An aspartate flanked by hydrophobic side chains marked the helical site on the target, a DUF2521 domain-containing protein from Bacillaceae. The binder was a 120-residue nanobody. All structures and binding effects were computed, and would need confirming by experiment.

Target sequence: MNNVVDFQAYQQRNWDQFRERAVHWLDPAEYQTYYQEMVSWVLARANWYERYLVEEALFETLLDGFCMGLEASRRYKDAEKGEKREQAAAVFKQHYLKLADESVRRYSGKYHLFHILDEWTYLSIQIVLDDCICRWFEKGFREGMLRKKRKQW

Starting nanobody: QVQLQESGGGLVQPGGSLRLSCAASGLTYDLYAQSWYRQAPGKERELVATTTSVGGSTQYADSVKGRFTISRDNAKNTVSLQMNSLKPEDTAVYYCNLFILEDGGPTRYWGQGTQVTVSS

Backbone model:
């Protein structure tokens, strides 16, 4: 199966360089708002180390989502019917669900979340990571479409 | 009022397979996880496998990785657990669980359980 994330495991340096550039395109206010609404209360009982690990996993996950959305904006540019949000969601469901699952599992595993967090917190955070990667895919898709229109990509 | 109904349990020989299903009704929430738990006699209930509503991310207990597969059918609000290479240690009551992340905190719902027995 030619999965973009799996294939990039052999081309890791190119993906890492892409992520490093894309970080500068993120809107910190969007992340802060999301964190306060969706994450802070879940972590209310977490100790400092657990919070740190979740925050690391969250950022890695959202950045992968954003980068996949940017890539998708180049790949699926001809699907311009309908609203941009609906378009991004359809592309995500049709082409990126497996990659998103792999990314969430990778970062959840990298930071040992299943083993370190209590069950209640773990389940909540798994839901958050899943939601987060989808939302940042849509943001990346929108950002890529906007930059293309301005011939900055 | 969410209701969960499991099916698919039974008696099977070691090395065999079973497929459990859990149908959810009354589910109107967007952010949730569907999970399978099991409880063997004399043991605590343990998480076996879980999947999420949005992206379908999955996680498995170490004891079942590679042998069990959780999957969802969003159209039917049904979650399934394919259990392969079954061992006597897998004998337990299996419970479907719905964990909902909603305003004001998470809420859980449980099915009634279905017996899986692995014996020669």
């Amino acid at each position: 199966m030619n999965n973009v994330v799996d294939f990039q495991a052999y081309q890791q340096r190119n993906w890492d360089q892409f992520r490093e550039r894309a970080v500068h395109w993120l809107d910190p206010a969007e992340y802060q708002t999301y964190y306060q609404e969706m994450v802070s209360w879940v972590l209310a009982r977490a100790n400092w180390y657990e919070r740190y690990l979740v925050e690391e996993a969250l950022f890695e996950t959202l950045l992968d989502g954003f980068c996949m959305g940017l890539e998708a904006s180049r790949r699926y540019k001809d699907a311009e019917k309908g609203e941009k949000r609906e378009q991004a969601a359809a592309v995500f469901k049709q082409h990126y669900l497996k990659l998103a699952d792999e990314s969430v599992r990778r970062y959840s595993g990298k930071y040992h979340l299943f083993h370190i967090l209590d069950e209640w917190t773990y389940l909540s955070i798994q839901i958050v990571l899943d939601d987060c990667i989808c939302r940042w895919f849509e943001k990346g898709f929108r950002e890529g479409m906007l930059r293309k229109k301005r011939k900055q990509w | 009022q969410v209701q969960l109904q499991e099916s698919g349990g039974g008696l099977v020989q070691p090395g065999g397979s079973l497929r459990l299903s859990c149908a959810a009704s009354g589910l109107t929430y967007d952010l949730y996880a569907q999970s399978w738990y099991r409880q063997a006699p004399g043991k605590e209930r343990e998480l076996v496998a879980t999947t999420t509503s949005v992206g379908g991310s999955t996680q498995y207990a170490d004891s079942v990785k590679g042998r069990f597969t959780i999957s969802r059918d969003n159209a039917k609000n049904t979650v399934s657990l394919q259990m392969n290479s079954l061992k006597p240690e897998d004998t337990a009551v299996y419970y479907c669980n719905l964990f909902i992340l909603e305003d004001g905190g998470p809420t859980r719902y449980w099915g009634q359980g279905t017996q899986v027995t692995v014996s020669s």

Numbering ran sequentially along each chain, not by an antibody scheme. The aspartate, Asp130, was hydrogen-bonded by the binder's CDR2 loop through Thr52, Ser57 and the backbones of Gly55 and Gly56. In CDR3, Phe99 and Leu101 covered the target's Trp41, Trp120, Leu123, Ser124 and Ile127, while the binder's Tyr37 and Arg108 held target Glu119. Each trial was built on, and compared with, the best design so far, called the parent.

Trial 1, Ser57→Arg with Arg108→Thr, was predicted to give a worse binder. Arg57 formed salt bridges with target Asp101 and Asp130, but Thr108 lost the bridge to target Glu119, and the hydrogen bond from binder Tyr37 went too. Losses at Glu119 may have outweighed the new charge pairs, although neither replacement was tested alone.

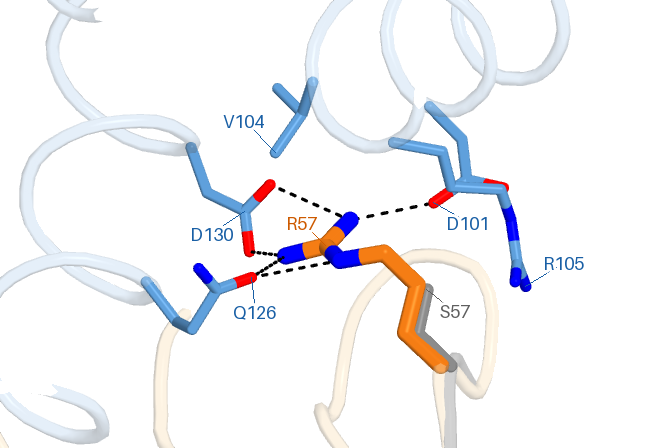
Ser57→Arg near target Asp101, Gln126 and Asp130, with the old side chain gray, the new one orange and target residues blue. The close-ups each come from a single predicted structure, whose polar contacts are dashed; the discussion ignores those that don't recur across predictions.

For trial 2, Ser57→Glu with Phe99→Leu, the prediction was a large setback. No reliable binding arrangement emerged. Glutamate would bring negative charge close to target Asp130, and leucine offered less surface for the patch around target Trp120, but their effects could not be separated.

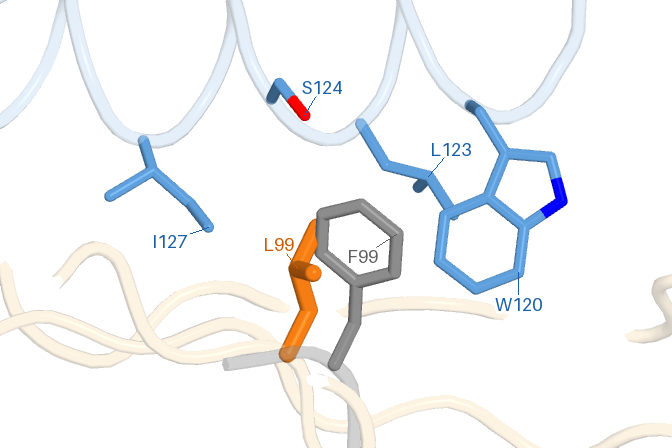
Phe99→Leu beside target Trp120, Leu123, Ser124 and Ile127.

The Leu31→Met variant of trial 3 looked, as modelled, like a worse binder than the parent. In CDR1, methionine kept leucine's contacts with target Ile127 and Asp131 and also reached Met38. The contacts did not explain the decline.

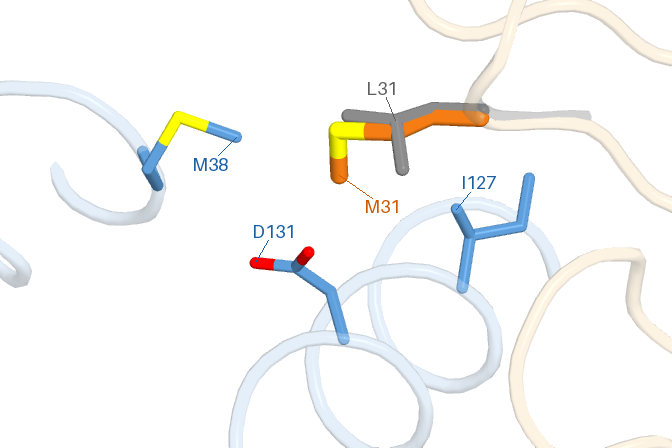
Leu31→Met with target Met38, Ile127 and Asp131.

With Thr52→His and Gly105→Ile, trial 4 gave a far weaker predicted hit than the parent. Its position on the target was uncertain. Thr52 had lain against target Gln126 and Ile127 while hydrogen-bonding to Asp130, whereas Gly105 had only grazed target Trp41. Histidine may have crowded a snug site, or isoleucine may have distorted CDR3.

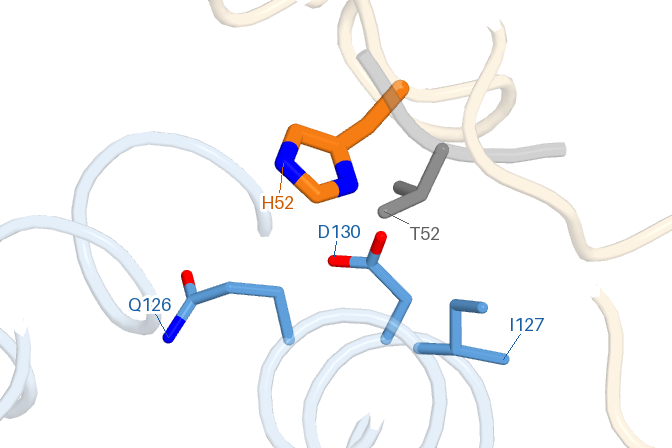
Thr52→His among target Gln126, Ile127 and Asp130.

Trial 5, Tyr32→Arg with Ser57→Trp, was expected to bind much worse. No dependable complex was obtained. Tyr32 had made only marginal contact with target Ile127, so the bulky indole replacing a small hydrogen-bond partner of Asp130 was a plausible cause, though a disturbed CDR1 remained possible.

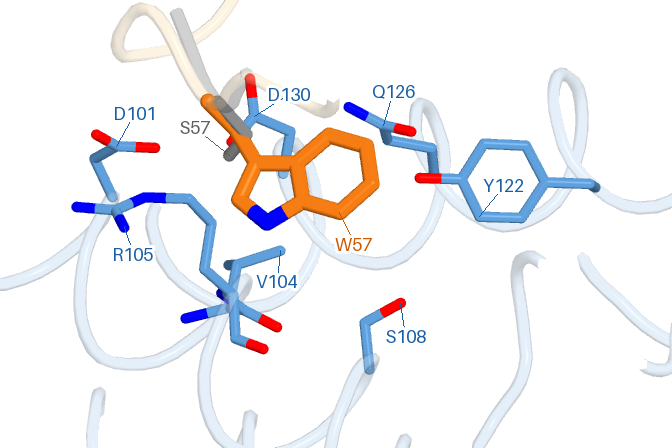
Ser57→Trp, overlaid on the earlier design's pose, near target Asp101, Val104, Gln126 and Asp130.

Trial 6, Gly105→Ser with Pro106→Ala, amounted to a predicted improvement. Contacts hardly changed: Ser105 still brushed target Trp41, and Ala106 rested on target Trp120 as proline had. The gain may instead have come from the backbone preferences of CDR3. Both replacements were carried forward.

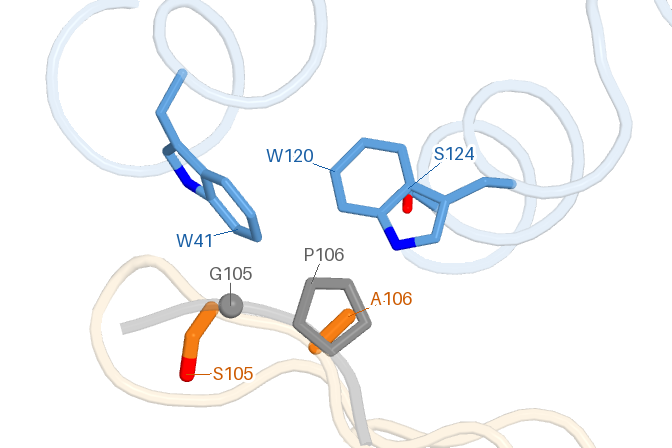
Pro106→Ala and Gly105→Ser near target Trp41, Trp120 and Ser124.

In trial 7, the variant with Gly55→Lys and Gly56→Lys looked far worse than the parent in the prediction. It could not be placed with confidence. Both glycines had offered backbone hydrogen bonds to target Asp130, and two long side chains may have disrupted that turn despite their complementary charge.

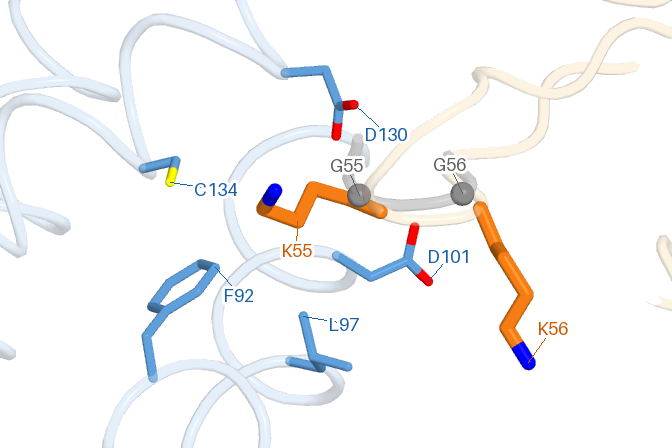
Gly55→Lys and Gly56→Lys near target Leu97, Asp101 and Asp130.

The binder with Leu31→Ile and Ser57→Tyr, trial 8, was computed to be a much weaker hit. Its binding mode was unresolved. In the parent, Leu31 touched target Ile127 and Asp131, and Ser57 hydrogen-bonded to target Asp101 and Asp130. Another loss involving a larger residue at 57 suggested limited room, but each had come with a second replacement.

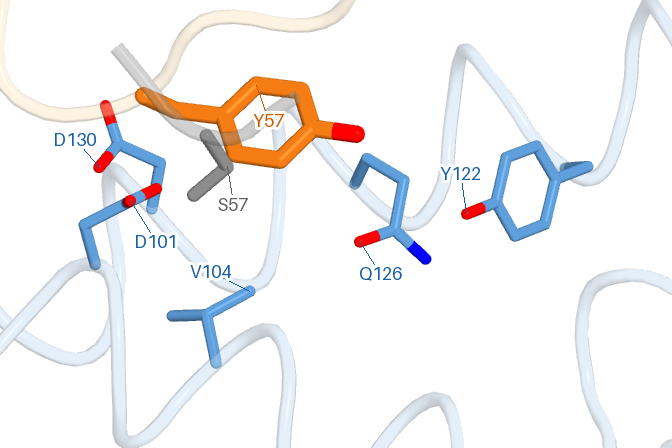
Ser57→Tyr beside target Asp101, Tyr122 and Asp130.

Trial 9, Val54→Leu, was probably a neutral change in predicted binding. Leucine lay against target Asp130 as valine had, while binder Gly55 and Gly56 lost their backbone hydrogen bonds to it. The extra bulk brought no evident benefit, and valine was retained.

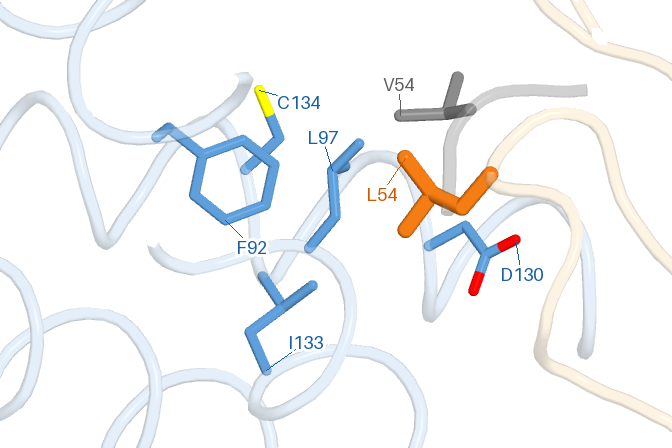
Val54→Leu near target Asp130, Ile133 and Cys134.

For trial 10, Gln59→Asn with Gly104→Asp, the computed result was a setback. The shorter Asn59 hydrogen-bonded to target Tyr122 but gave up glutamine's packing against that ring and Phe114. Asp104 pressed on target Trp41, which glycine had only skimmed. Either lost aromatic cover or a charge against a nonpolar surface could have been responsible.

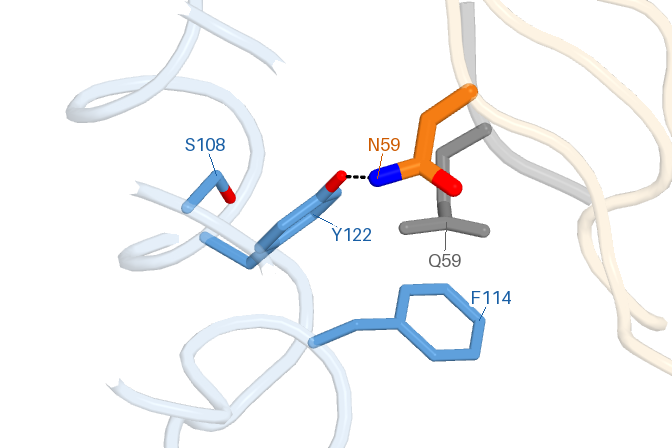
Gln59→Asn with target Ser108, Phe114 and Tyr122.

The variant of trial 11, Leu101→Thr with Ser105→Trp, appeared in the model to bind worse than the parent. Thr101 still met target Trp41 and Ser124 but no longer reached Ile127, and Trp105, for all its size, scarcely touched Trp41. Reduced hydrophobic reach at binder position 101 was a reasonable, unproven explanation.

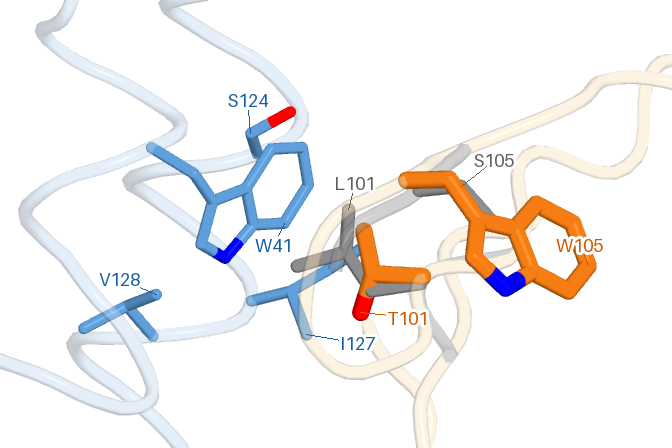
Leu101→Thr and Ser105→Trp near target Trp41, Ser124 and Ile127.

With Leu31→Ile and Leu101→Tyr, trial 12 yielded a far weaker predicted hit. No trustworthy pose was found. Both leucines had contacted target Ile127, and a differently branched side chain or a large phenol may have fitted poorly there.

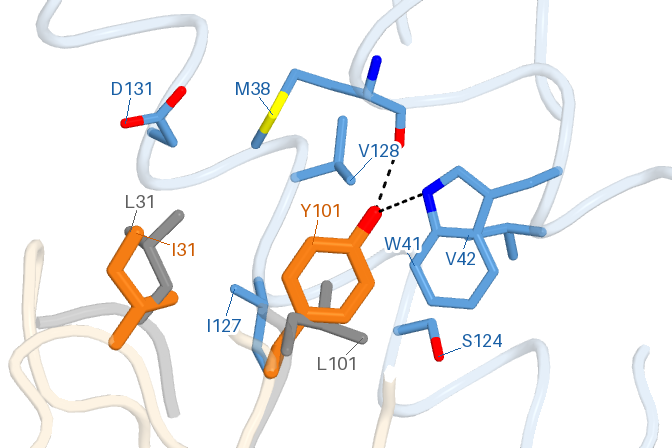
Leu101→Tyr and Leu31→Ile among target Met38, Trp41, Ile127 and Asp131.

Trial 13, Asp103→Pro with Ser105→Arg, was predicted to give a better binder. Asp103 had lacked a stable contact, whereas Pro103 settled against target Glu37 and Met38, and binder Leu101 also reached Met38. Binder Arg105 remained at the fringe of target Trp41. In CDR2, Ser57 gained a hydrogen bond to target Gln126 and Gly56 lost its bond to Asp130. Added packing and less negative charge near Glu37 may both have helped, and the pair was carried forward.

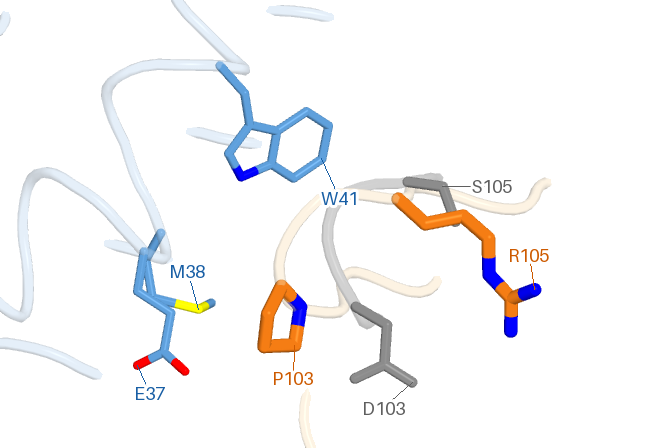
Asp103→Pro and Ser105→Arg beside target Glu37, Met38 and Trp41.

Trial 14, Ala33→Met with Phe99→Leu, came out as a large predicted setback. Met33 added target Leu123 to alanine's contact with Ile127, while Leu99 kept both but lost target Trp120 and Ser124. Binder Leu47, Thr50 and Thr52 also lost packing contacts, despite gains elsewhere, suggesting that the pair shifted how the nanobody sat.

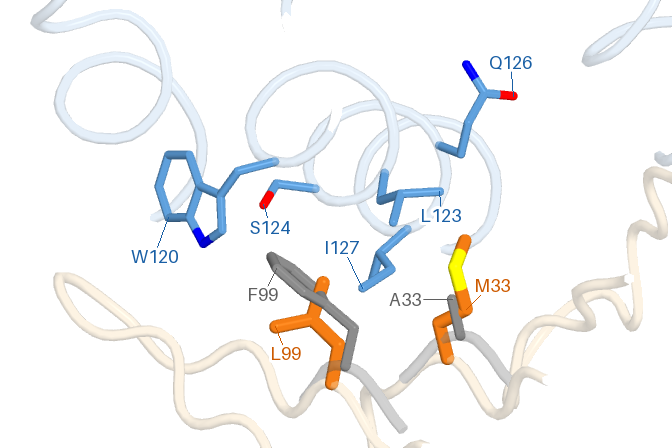
Phe99→Leu and Ala33→Met with target Trp120, Leu123, Ser124 and Ile127.

The Gly55→Thr variant of trial 15 looked like a better binder than the parent in the prediction. Glycine had by then only brushed target Asp101 and Asp130. Threonine packed against both and Ala100, and hydrogen-bonded to Asp130 through its backbone and side chain. Binder Val54 gained a backbone bond to Asp130, although Thr52 and Ser57 lost some contacts. A compact hydroxyl-bearing residue apparently suited the carboxylate's surroundings, and it was kept.

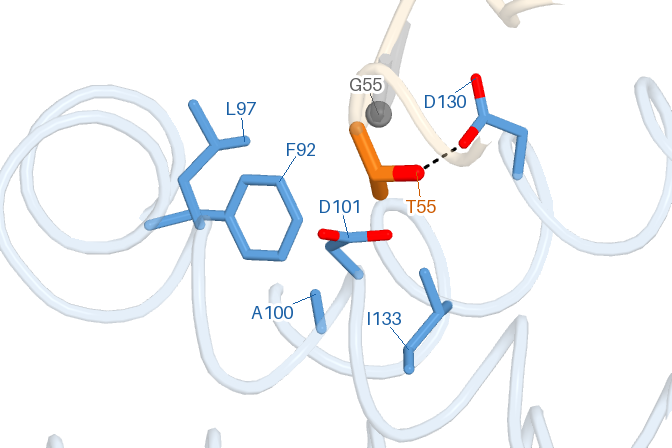
Gly55→Thr beside target Ala100, Asp101 and Asp130.

The binder with Leu31→Asn, trial 16, was computed to be a hit comparable to the parent. Asparagine preserved the packing against target Asp131 and added a hydrogen bond, whose value may have been offset by the cost of shedding water. Leucine stayed.

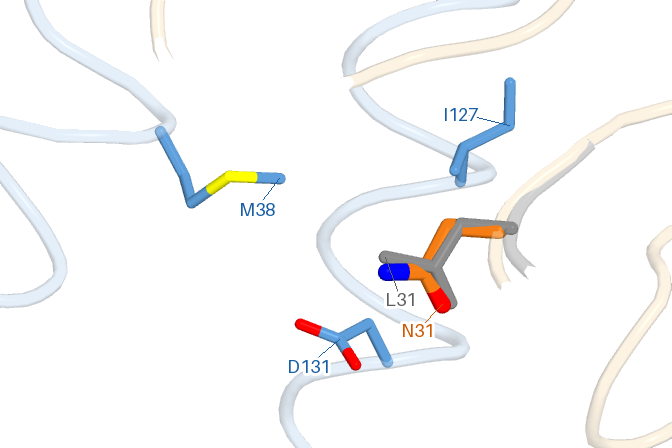
Leu31→Asn near target Met38, Ile127 and Asp131.

Trial 17, Phe99→Leu alone, was expected to be neutral. Leucine held target Leu123 and Ile127 and lost Trp120 and Ser124, perhaps compensated by a new backbone bond from binder Gly104 to target Glu37 and packing of binder Ala106 on target Trp41. This pointed to Ser57→Glu and Ala33→Met, or their combination with leucine, in the earlier large losses, although the parents differed. Phenylalanine was retained.

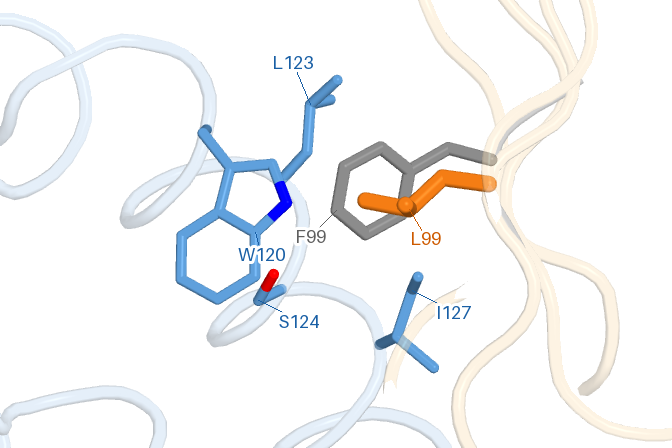
Phe99→Leu with target Trp120, Leu123, Ser124 and Ile127.

The best design came from trial 15 and was predicted to bind far better than the start, from which it differed by Gly55→Thr, Asp103→Pro, Gly105→Arg and Pro106→Ala.

Final nanobody: QVQLQESGGGLVQPGGSLRLSCAASGLTYDLYAQSWYRQAPGKERELVATTTSVTGSTQYADSVKGRFTISRDNAKNTVSLQMNSLKPEDTAVYYCNLFILEPGRATRYWGQGTQVTVSS

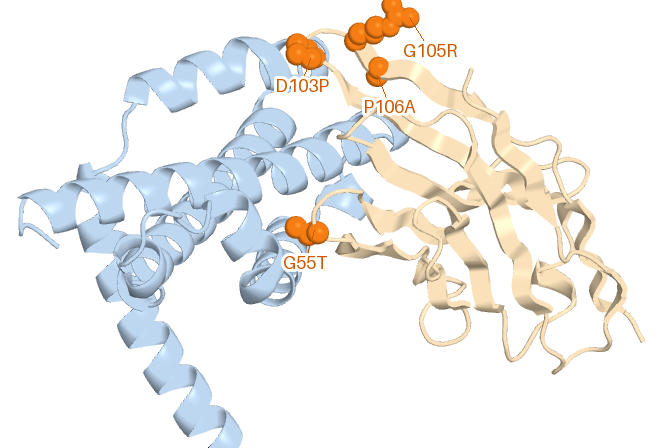
The final complex, with the target pale blue, the binder pale orange and side chains that differ from the start as orange spheres.

Overall, the predictions favored surrounding target Asp130 and Asp101 with backbone hydrogen bonds and small hydroxyl side chains, namely binder Thr52, Thr55 and Ser57. Over the hydrophobic surface around target Trp41, Trp120, Leu123 and Ile127, they favored alanine at binder position 33, phenylalanine or leucine at 99 and leucine at 101, supported by a CDR3 bearing Pro103, Arg105 and Ala106. They also favored keeping binder Gln59 against target Phe114 and Tyr122, and binder Tyr37 and Arg108 on target Glu119. Binder position 31 tolerated asparagine but fared worse with methionine. The other changes to avoid, inferred from paired replacements, were bulk at 33, 52 or 57, an acid at 57, lysines at 55 and 56, shorter side chains at 59 or 108, and threonine or tyrosine at 101.